Scientist: The target is a peptidase M48 domain-containing protein from Hymenobacter, possibly just one domain of it. The binder is a nanobody of 114 residues, numbered sequentially along the chain.

Target sequence: MRIKHFWLLGLLGTAPLASRAQLAQATPVDSATARAALATAARQFPKFYRALRLAQQQDTLLRRFVVVRSALPLATPAMAFANGAVRLDLRYLQTAQPGFDDNRLVVVLYHEIGHLHYYRTVPAPSRTPEASERAAFDYSLVKTRELAAAGDCAPLQTGLRFMLLRSQAHDLADPHVRALKALVQEPAYADYRRYVAAHCLAAPAR

Starting nanobody: DVQLQESGGGLVQAGGSLRLSCAASGSISSFFSVGWWRQAPGKEREFVARIFVGGLKFLADSVKGRFTISIDSAENTLALQMNRLKPEDTAVYYCFAFRSGTYWGQGTQVTVSS

This is the structural model for those sequences.
Amino acid sequence: MRIKHFWLLGLLGTAPLASRAQLAQATPVDSATARAALATAARQFPKFYRALRLAQQQDTLLRRFVVVRSALPLATPAMAFANGAVRLDLRYLQTAQPGFDDNRLVVVLYHEIGHLHYYRTVPAPSRTPEASERAAFDYSLVKTRELAAAGDCAPLQTGLRFMLLRSQAHDLADPHVRALKALVQEPAYADYRRYVAAHCLAAPAR
Amino acid sequence: DVQLQESGGGLVQAGGSLRLSCAASGSISSFFSVGWWRQAPGKEREFVARIFVGGLKFLADSVKGRFTISIDSAENTLALQMNRLKPEDTAVYYCFAFRSGTYWGQGTQVTVSS
Repeated sequence: MRIKHFWLLGLLGTAPLASRAQLAQATPVDSATARAALATAARQFPKFYRALRLAQQQDTLLRRFVVVRSALPLATPAMAFANGAVRLDLRYLQTAQPGFDDNRLVVVLYHEIGHLHYYRTVPAPSRTPEASERAAFDYSLVKTRELAAAGDCAPLQTGLRFMLLRSQAHDLADPHVRALKALVQEPAYADYRRYVAAHCLAAPAR
Repeated sequence: DVQLQESGGGLVQAGGSLRLSCAASGSISSFFSVGWWRQAPGKEREFVARIFVGGLKFLADSVKGRFTISIDSAENTLALQMNRLKPEDTAVYYCFAFRSGTYWGQGTQVTVSS
């Protein structure tokens, strides 16, 4: 059953490739549909919407945020491109998808922006998929820690939880899994967990 | 292969200052992030500070306000300015750089006496 499922989804890297190909090839929705989807996101996902608007105003590497419609369900809701585009599937703005609440969408946004920073900095011959994912995860942790320091711990807690869960996957063809298996073993990850314990989950003596 | 070499370690009295430098064999500006970790005897490696490309900096809470991380583009070096040093800062300090993978220096000893 699991092997047949992998073959249907293109095991050994074609599953991540299928999601990327679908997002890369997906038609941008028209401007009215994109506006309506973002208006819905402003109400249903206010943390994500605020993070997106701030990034559009402050991060010059985010050149375009493009709402697209993919024909098939995706393993990942969004993808960054070296030209500064971040594409996101319309469904994730219209309703909460399983595992993708407001806090998780903030993490996804900063993850994709992290890819833009990696592409801007690291010359193409020196890039690898695993290093690109590691950079994106690291960037999302830094940004969500900034939110925690400003009083909103939930994105950081969400990101840490999903990174740990995904690091336990067995699909070594997936560069997300490879990057996370390395990341969660490093003292920096433990430092983020200690930060959460001290500042977000601390005893109520305060 | 990237070669990283730390310098500037030594013995200093509590309350004193030290400046660590890390020279890289390639351009420091080609790395996604560069930074410093430290390891005290018998302890696990501890994150100290990191700069991401574009200038975004992240420092461990234990050193915030006392340590400053910077890049000197003209000298192609990463620096760690350490002020108001405490005995707890005694460790081997390692430079790191990340792009295709993580590269580490050999380490430089910092000893803070009371």

Where is the site?

Colleague: It is mostly helical, taking in target residues around H117 to T121, A131 to E146 and P187 to H199, plus a few loop residues. All the structures and outcomes here are computed predictions, and none comes from an assay.

Scientist: The first step pairs R50Y in the nanobody's CDR2 with F98L in CDR3. What happens?

Colleague: The predicted effect is negative. In the starting design, R50 forms a salt bridge with target D138, and F98 rests against target A131 and R134. The variant has no reliable pose, and either substitution could be responsible.

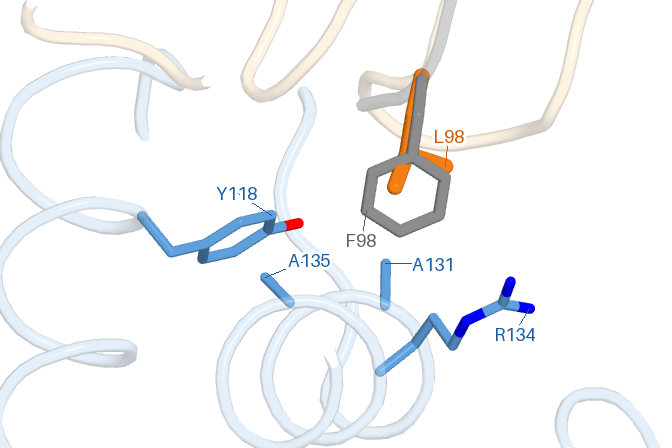
F98L, overlaid on the earlier pose near Y118, A131, R134 and A135, with the old side chain gray, the new one orange and target residues blue. Here and below, any dashes link polar atoms that lie close in one sampled model; a bond that most other predictions lack is treated as absent in the text.

Scientist: What about R50G alone?

Colleague: It is expected to reduce affinity. Glycine has no side chain to reach target D138, and the complex becomes uncertain, which suggests that the arginine's charge or reach matters.

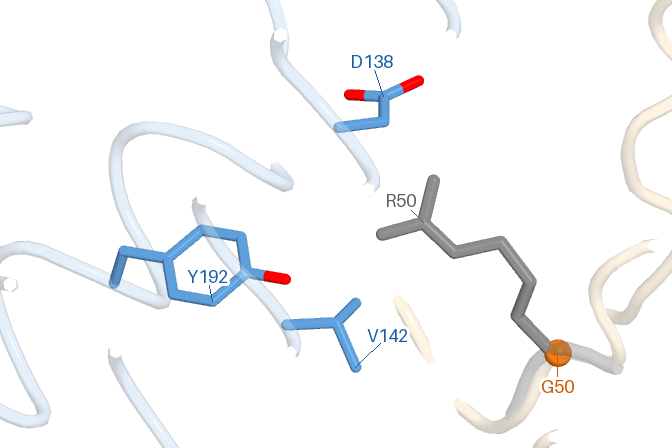
R50G overlaid on the earlier pose, with target D138, V142 and Y192.

Scientist: And F98N?

Colleague: The modelled interface deteriorates, leaving no dependable pose. A small polar amide is probably a poor replacement for a ring lying against target A131 and R134.

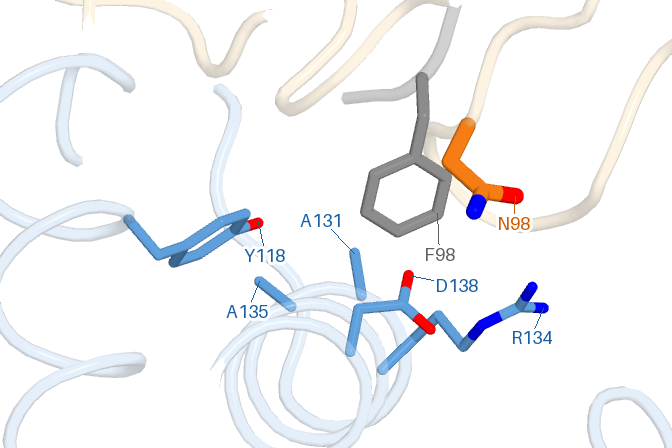
F98N with target Y118, A131, R134, A135 and D138.

Scientist: How does R50W fare?

Colleague: Its predicted effect is negative, and its placement is uncertain. Tryptophan is large but cannot pair charges with target D138. Taken with glycine, this suggests that bulk does not replace the positive charge.

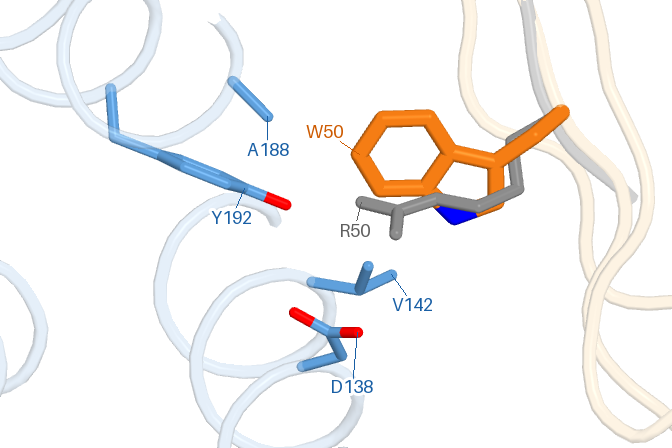
R50W overlaid on the earlier pose, with target D138, V142, A188 and Y192.

Scientist: What does R99Y do in CDR3?

Colleague: It is expected to reduce affinity. R99 lies against target V122 and hydrogen-bonds to Y118 through the backbone. Tyrosine could in principle keep a backbone bond, so arginine's flexibility or charge may matter, but there is no trustworthy pose to check. The starting sequence is still the best design so far.

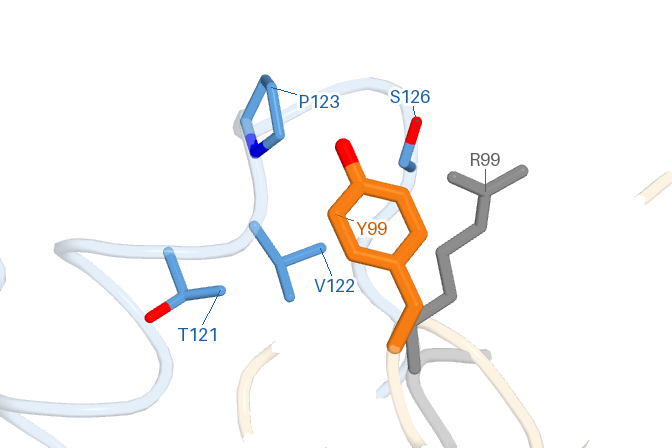
R99Y with target T121, V122, P123 and S126.

Scientist: Suppose F32W in CDR1 comes together with V53S in CDR2?

Colleague: The modelled interface improves greatly. F32 packs against target H117, Y118 and A135. Tryptophan keeps those, reaches Y139 and D138, and hydrogen-bonds to D138. At 53, valine only touches target T121, whereas serine also forms a hydrogen bond with it. Elsewhere, the binder's R99 gains contact with S126, while its R50 and D61 lose their salt bridges to D138 and R145.

Either substitution could account for the gain. Both are carried forward in the best design so far.

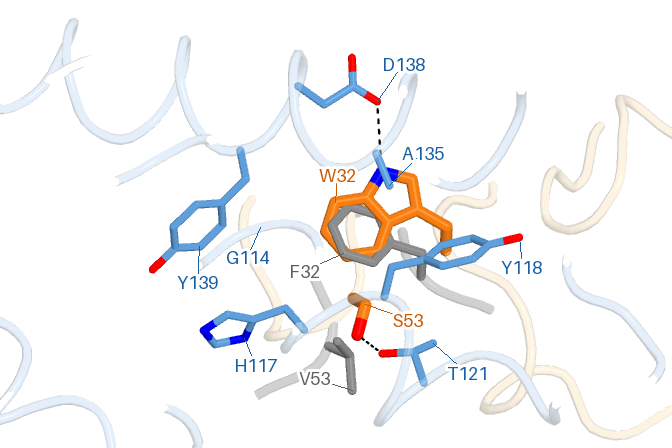
F32W and V53S with target residues including H117, Y118, T121, A135, D138 and Y139.

Scientist: On that background, what about R50Y with S100L in CDR3?

Colleague: The predicted effect is strongly negative. In the best design so far, R50 pairs with target E186, though it also lies near the like charge of R134, and S100 makes a backbone hydrogen bond to target T128. The variant has no reliable pose. Lost charge at 50 and added bulk at 100 are both plausible causes.

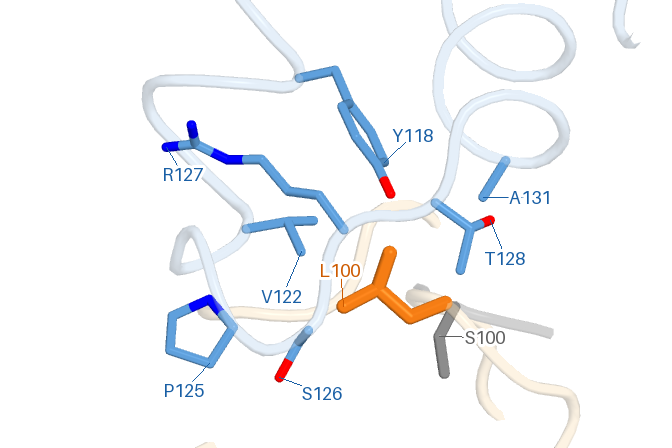
S100L overlaid on the earlier pose, with target residues including Y118, S126, T128 and A131.

Scientist: What does F58Y in CDR2 do?

Colleague: It is expected to enhance affinity. The phenylalanine sits against target V142 and Y192. Tyrosine packs against R145 and Y192 and hydrogen-bonds to D191, so its hydroxyl seems to find a partner while the ring still provides packing. The binder's framework F47 gains contact with A188 and D191, and R50 regains its salt bridge with D138, though F52 loses touch with that aspartate. Y58 joins W32 and S53 in the best design so far.

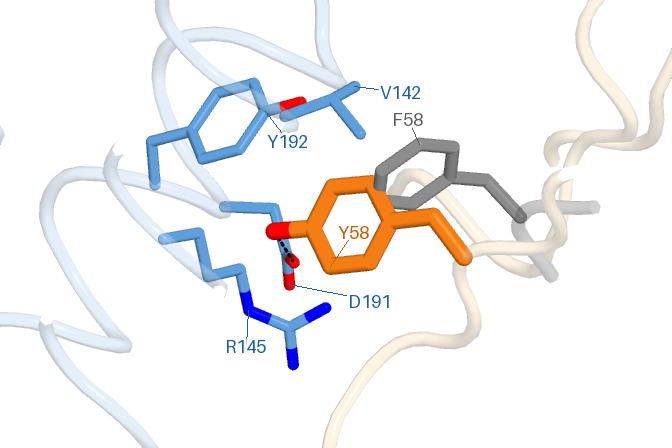
F58Y with target V142, R145, D191 and Y192.

Scientist: And S30L in CDR1 together with Y58A?

Colleague: The modelled interface deteriorates sharply. Leucine at 30 touches target P123, just as serine does. Alanine at 58 makes no steady contact, giving up R145, Y192 and the bond to D191. The binder's T102 also loses a hydrogen bond to R134. The missing ring is the likelier cause, though this pair cannot establish that.

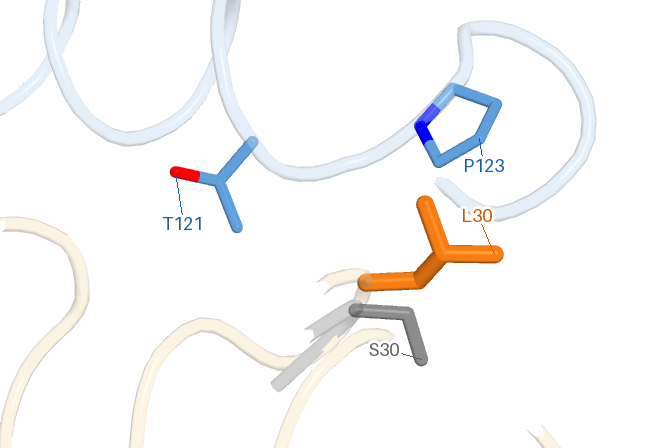
S30L with target T121 and P123.

Scientist: How about S100M with T102R, both in CDR3?

Colleague: Together they are expected to reduce affinity greatly. S100 now only grazes target Y118, S126, T128 and A131, while T102 hydrogen-bonds to R134 and E186. With two longer side chains, the pose is uncertain and their effects cannot be separated.

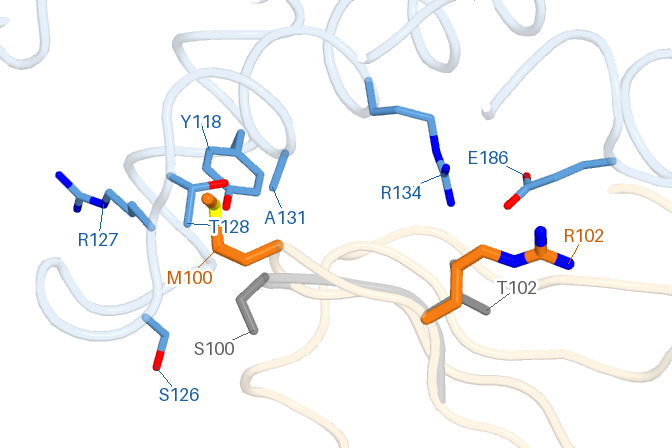
S100M and T102R overlaid on the earlier pose, with target residues including S126, T128, R134 and E186.

Scientist: What happens with Y58S?

Colleague: The predicted effect is strongly negative. Serine has a hydroxyl but holds no steady contact with the target, presumably because it is too short to reach D191 or cover R145 and Y192. The binder's F47 also loses D191, and the salt bridges from R50 to D138 and from D61 to R145 disappear. The ring at 58 seems to support the contacts around it.

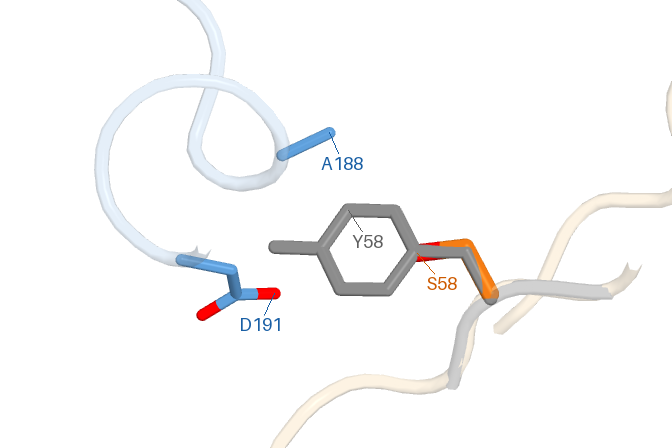
Y58S, with the old binder overlaid on the new pose, near target A188 and D191.

Scientist: And L56I in CDR2?

Colleague: The modelled interface deteriorates. Both side chains touch target V142, so that contact does not explain it. Elsewhere, the binder's F47 loses A188 and D191, and R50 loses its salt bridge, while F52 gains D138 and S100 gains a backbone bond to T128. Branching closer to the backbone may shift how the nanobody sits.

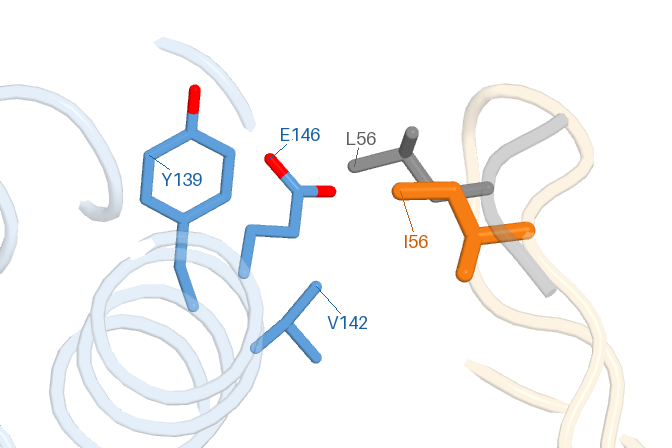
L56I with target Y139, V142 and E146.

Scientist: What about S53L?

Colleague: Expect a large reduction in affinity. Serine fits against target T121 and hydrogen-bonds to it. Leucine has no hydroxyl, and the variant lacks a dependable pose. Since valine supports a pose in the starting design without that bond, leucine's extra size is probably part of the problem.

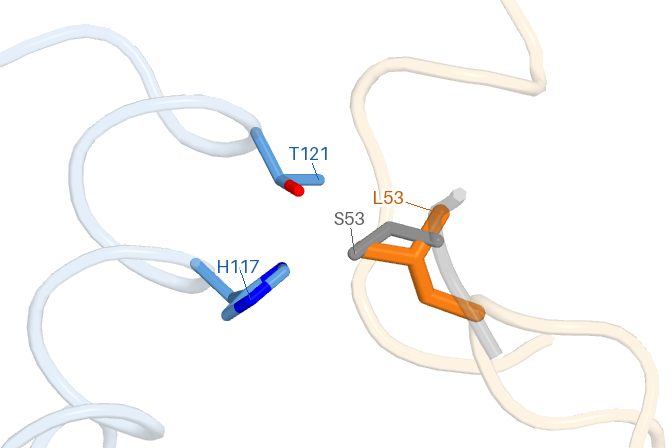
S53L with target H117 and T121.

Scientist: What does T102R do by itself?

Colleague: Its predicted effect is strongly negative. Threonine's hydrogen bonds to target R134 and E186 give way to a salt bridge with E186. Meanwhile, the binder's F47 loses P187 and D191, and Y58 loses its bond to D191. The long arginine may gain its charge pair at the cost of unsettling the neighbouring framework contacts.

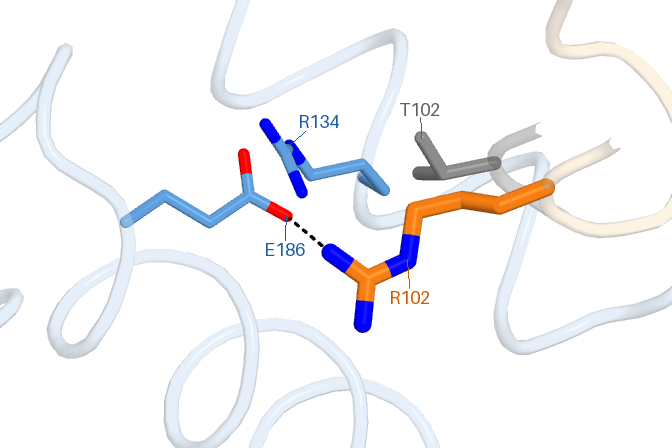
T102R with target R134 and E186.

Scientist: And S30I combined with G101R in CDR3?

Colleague: The modelled interface deteriorates severely. S30 touches target P123, while G101 has no steady contact to lose. The variant cannot be placed reliably, so the contacts offer no explanation. Glycine may help shape the loop, but neither substitution is isolated.

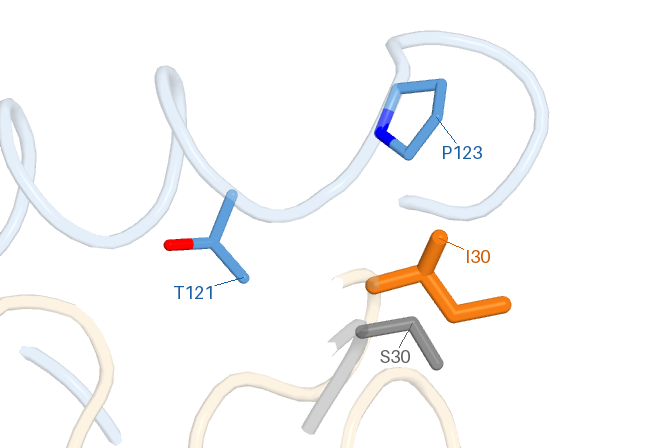
S30I with target T121 and P123.

Scientist: How does T102V compare?

Colleague: It is expected to reduce affinity substantially, and its pose is uncertain. Valine has nearly threonine's shape but lacks the hydroxyl for bonding to target R134 and E186. Together with the arginine result, this suggests that the position needs to be both compact and polar.

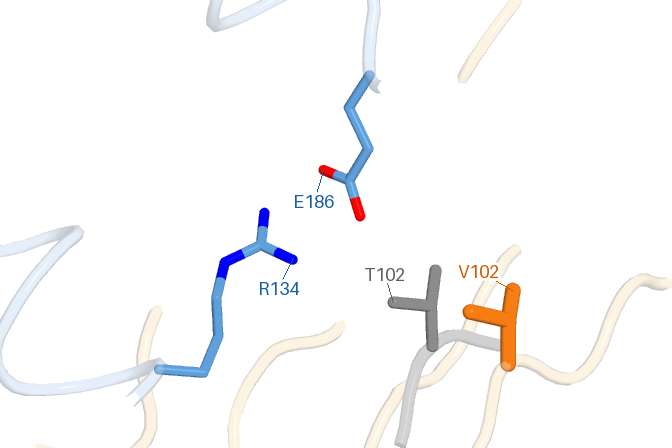
T102V with target R134 and E186.

Scientist: What about W32F, which restores the original residue?

Colleague: The predicted effect is positive. Phenylalanine keeps target H117, Y118 and A135 but gives up tryptophan's contacts with D138 and Y139. Elsewhere, the binder's F52 gains D138, Y58 gains V142 and F98 gains A135, so the smaller ring may let the other aromatics settle closer. This also suggests that V53S drives the earlier paired gain, although Y58 has since changed the background. The best design so far now has F32, S53 and Y58.

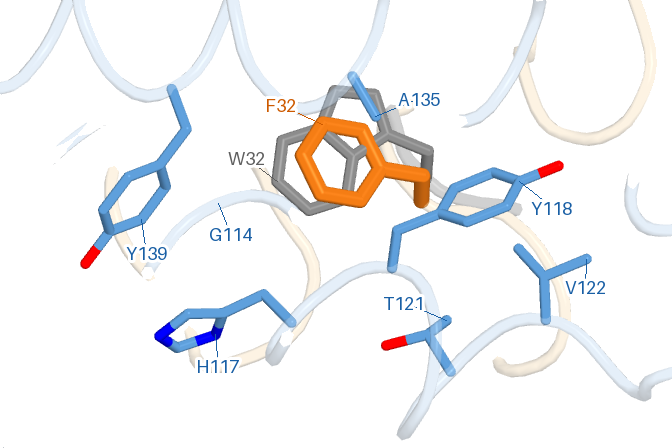
W32F with target residues including H117, Y118, A135 and Y139.

Scientist: And S100D?

Colleague: The modelled interface deteriorates sharply. Serine brushes target Y118, S126, T128 and A131, and aspartate brushes all of these except Y118. That small change hardly explains the outcome. Farther away, the binder's F47 loses P187 and D191, and D61 loses a hydrogen bond to H199. A charge with no partner may shift the pose.

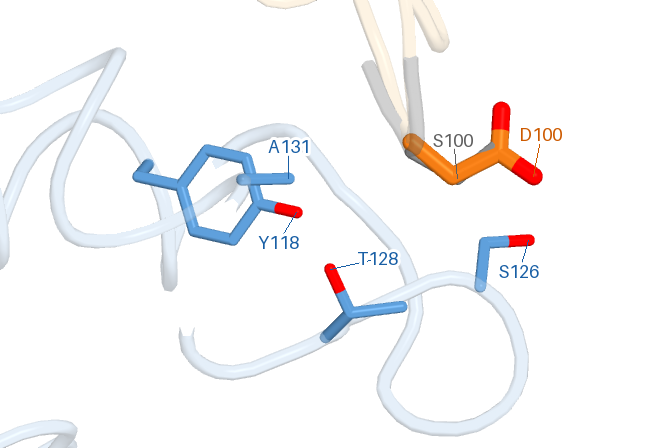
S100D with target Y118, S126, T128 and A131.

Scientist: Which design is best overall?

Colleague: The one with V53S and F58Y. Its modelled interface is confidently placed and improves greatly on the start.

Final nanobody: DVQLQESGGGLVQAGGSLRLSCAASGSISSFFSVGWWRQAPGKEREFVARIFSGGLKYLADSVKGRFTISIDSAENTLALQMNRLKPEDTAVYYCFAFRSGTYWGQGTQVTVSS

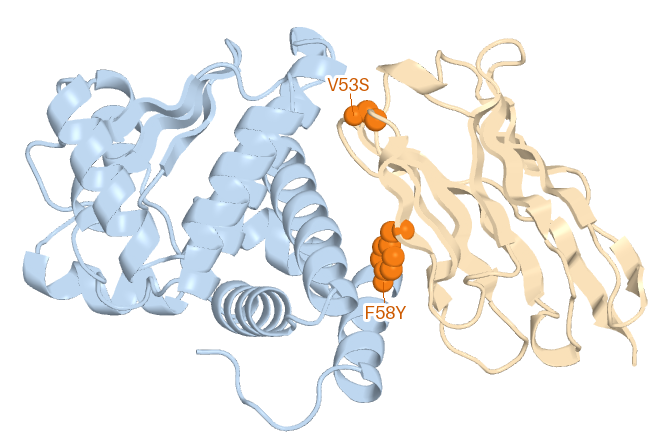
The whole final complex, with the target pale blue, the binder pale orange and the side chains that differ from the start as orange spheres.

Scientist: So what does this target want from a binder?

Colleague: The predictions favor aromatic packing along its helices, with short or well-placed hydroxyls supplying hydrogen bonds. The binder's F32 covers target H117, Y118 and A135, and F98 covers A131, R134 and A135. Y58 lies against V142, R145 and Y192 while bonding to D191. Small polar side chains suit position 53, where serine meets T121, and position 102, where threonine meets R134.

They also favor keeping R50 opposite target D138, R99 beside Y118 and V122, and L56 against V142. The binder's F52, W37, R45, F47, L59 and D61 contribute as well, although no step varies them. The framework contacts deserve watching, since F47 loses part of its hold on the helix from P187 to D191 in several poorer variants.

The changes to avoid, according to the predictions, are removing the charge at 50, losing the ring at 58 or 98, putting leucine at 53 or aspartate at 100, and making 102 long or nonpolar. An extra contact, such as tryptophan makes at 32, or a new salt bridge, such as arginine makes at 102, appears worthwhile only if the rest of the interface stays seated.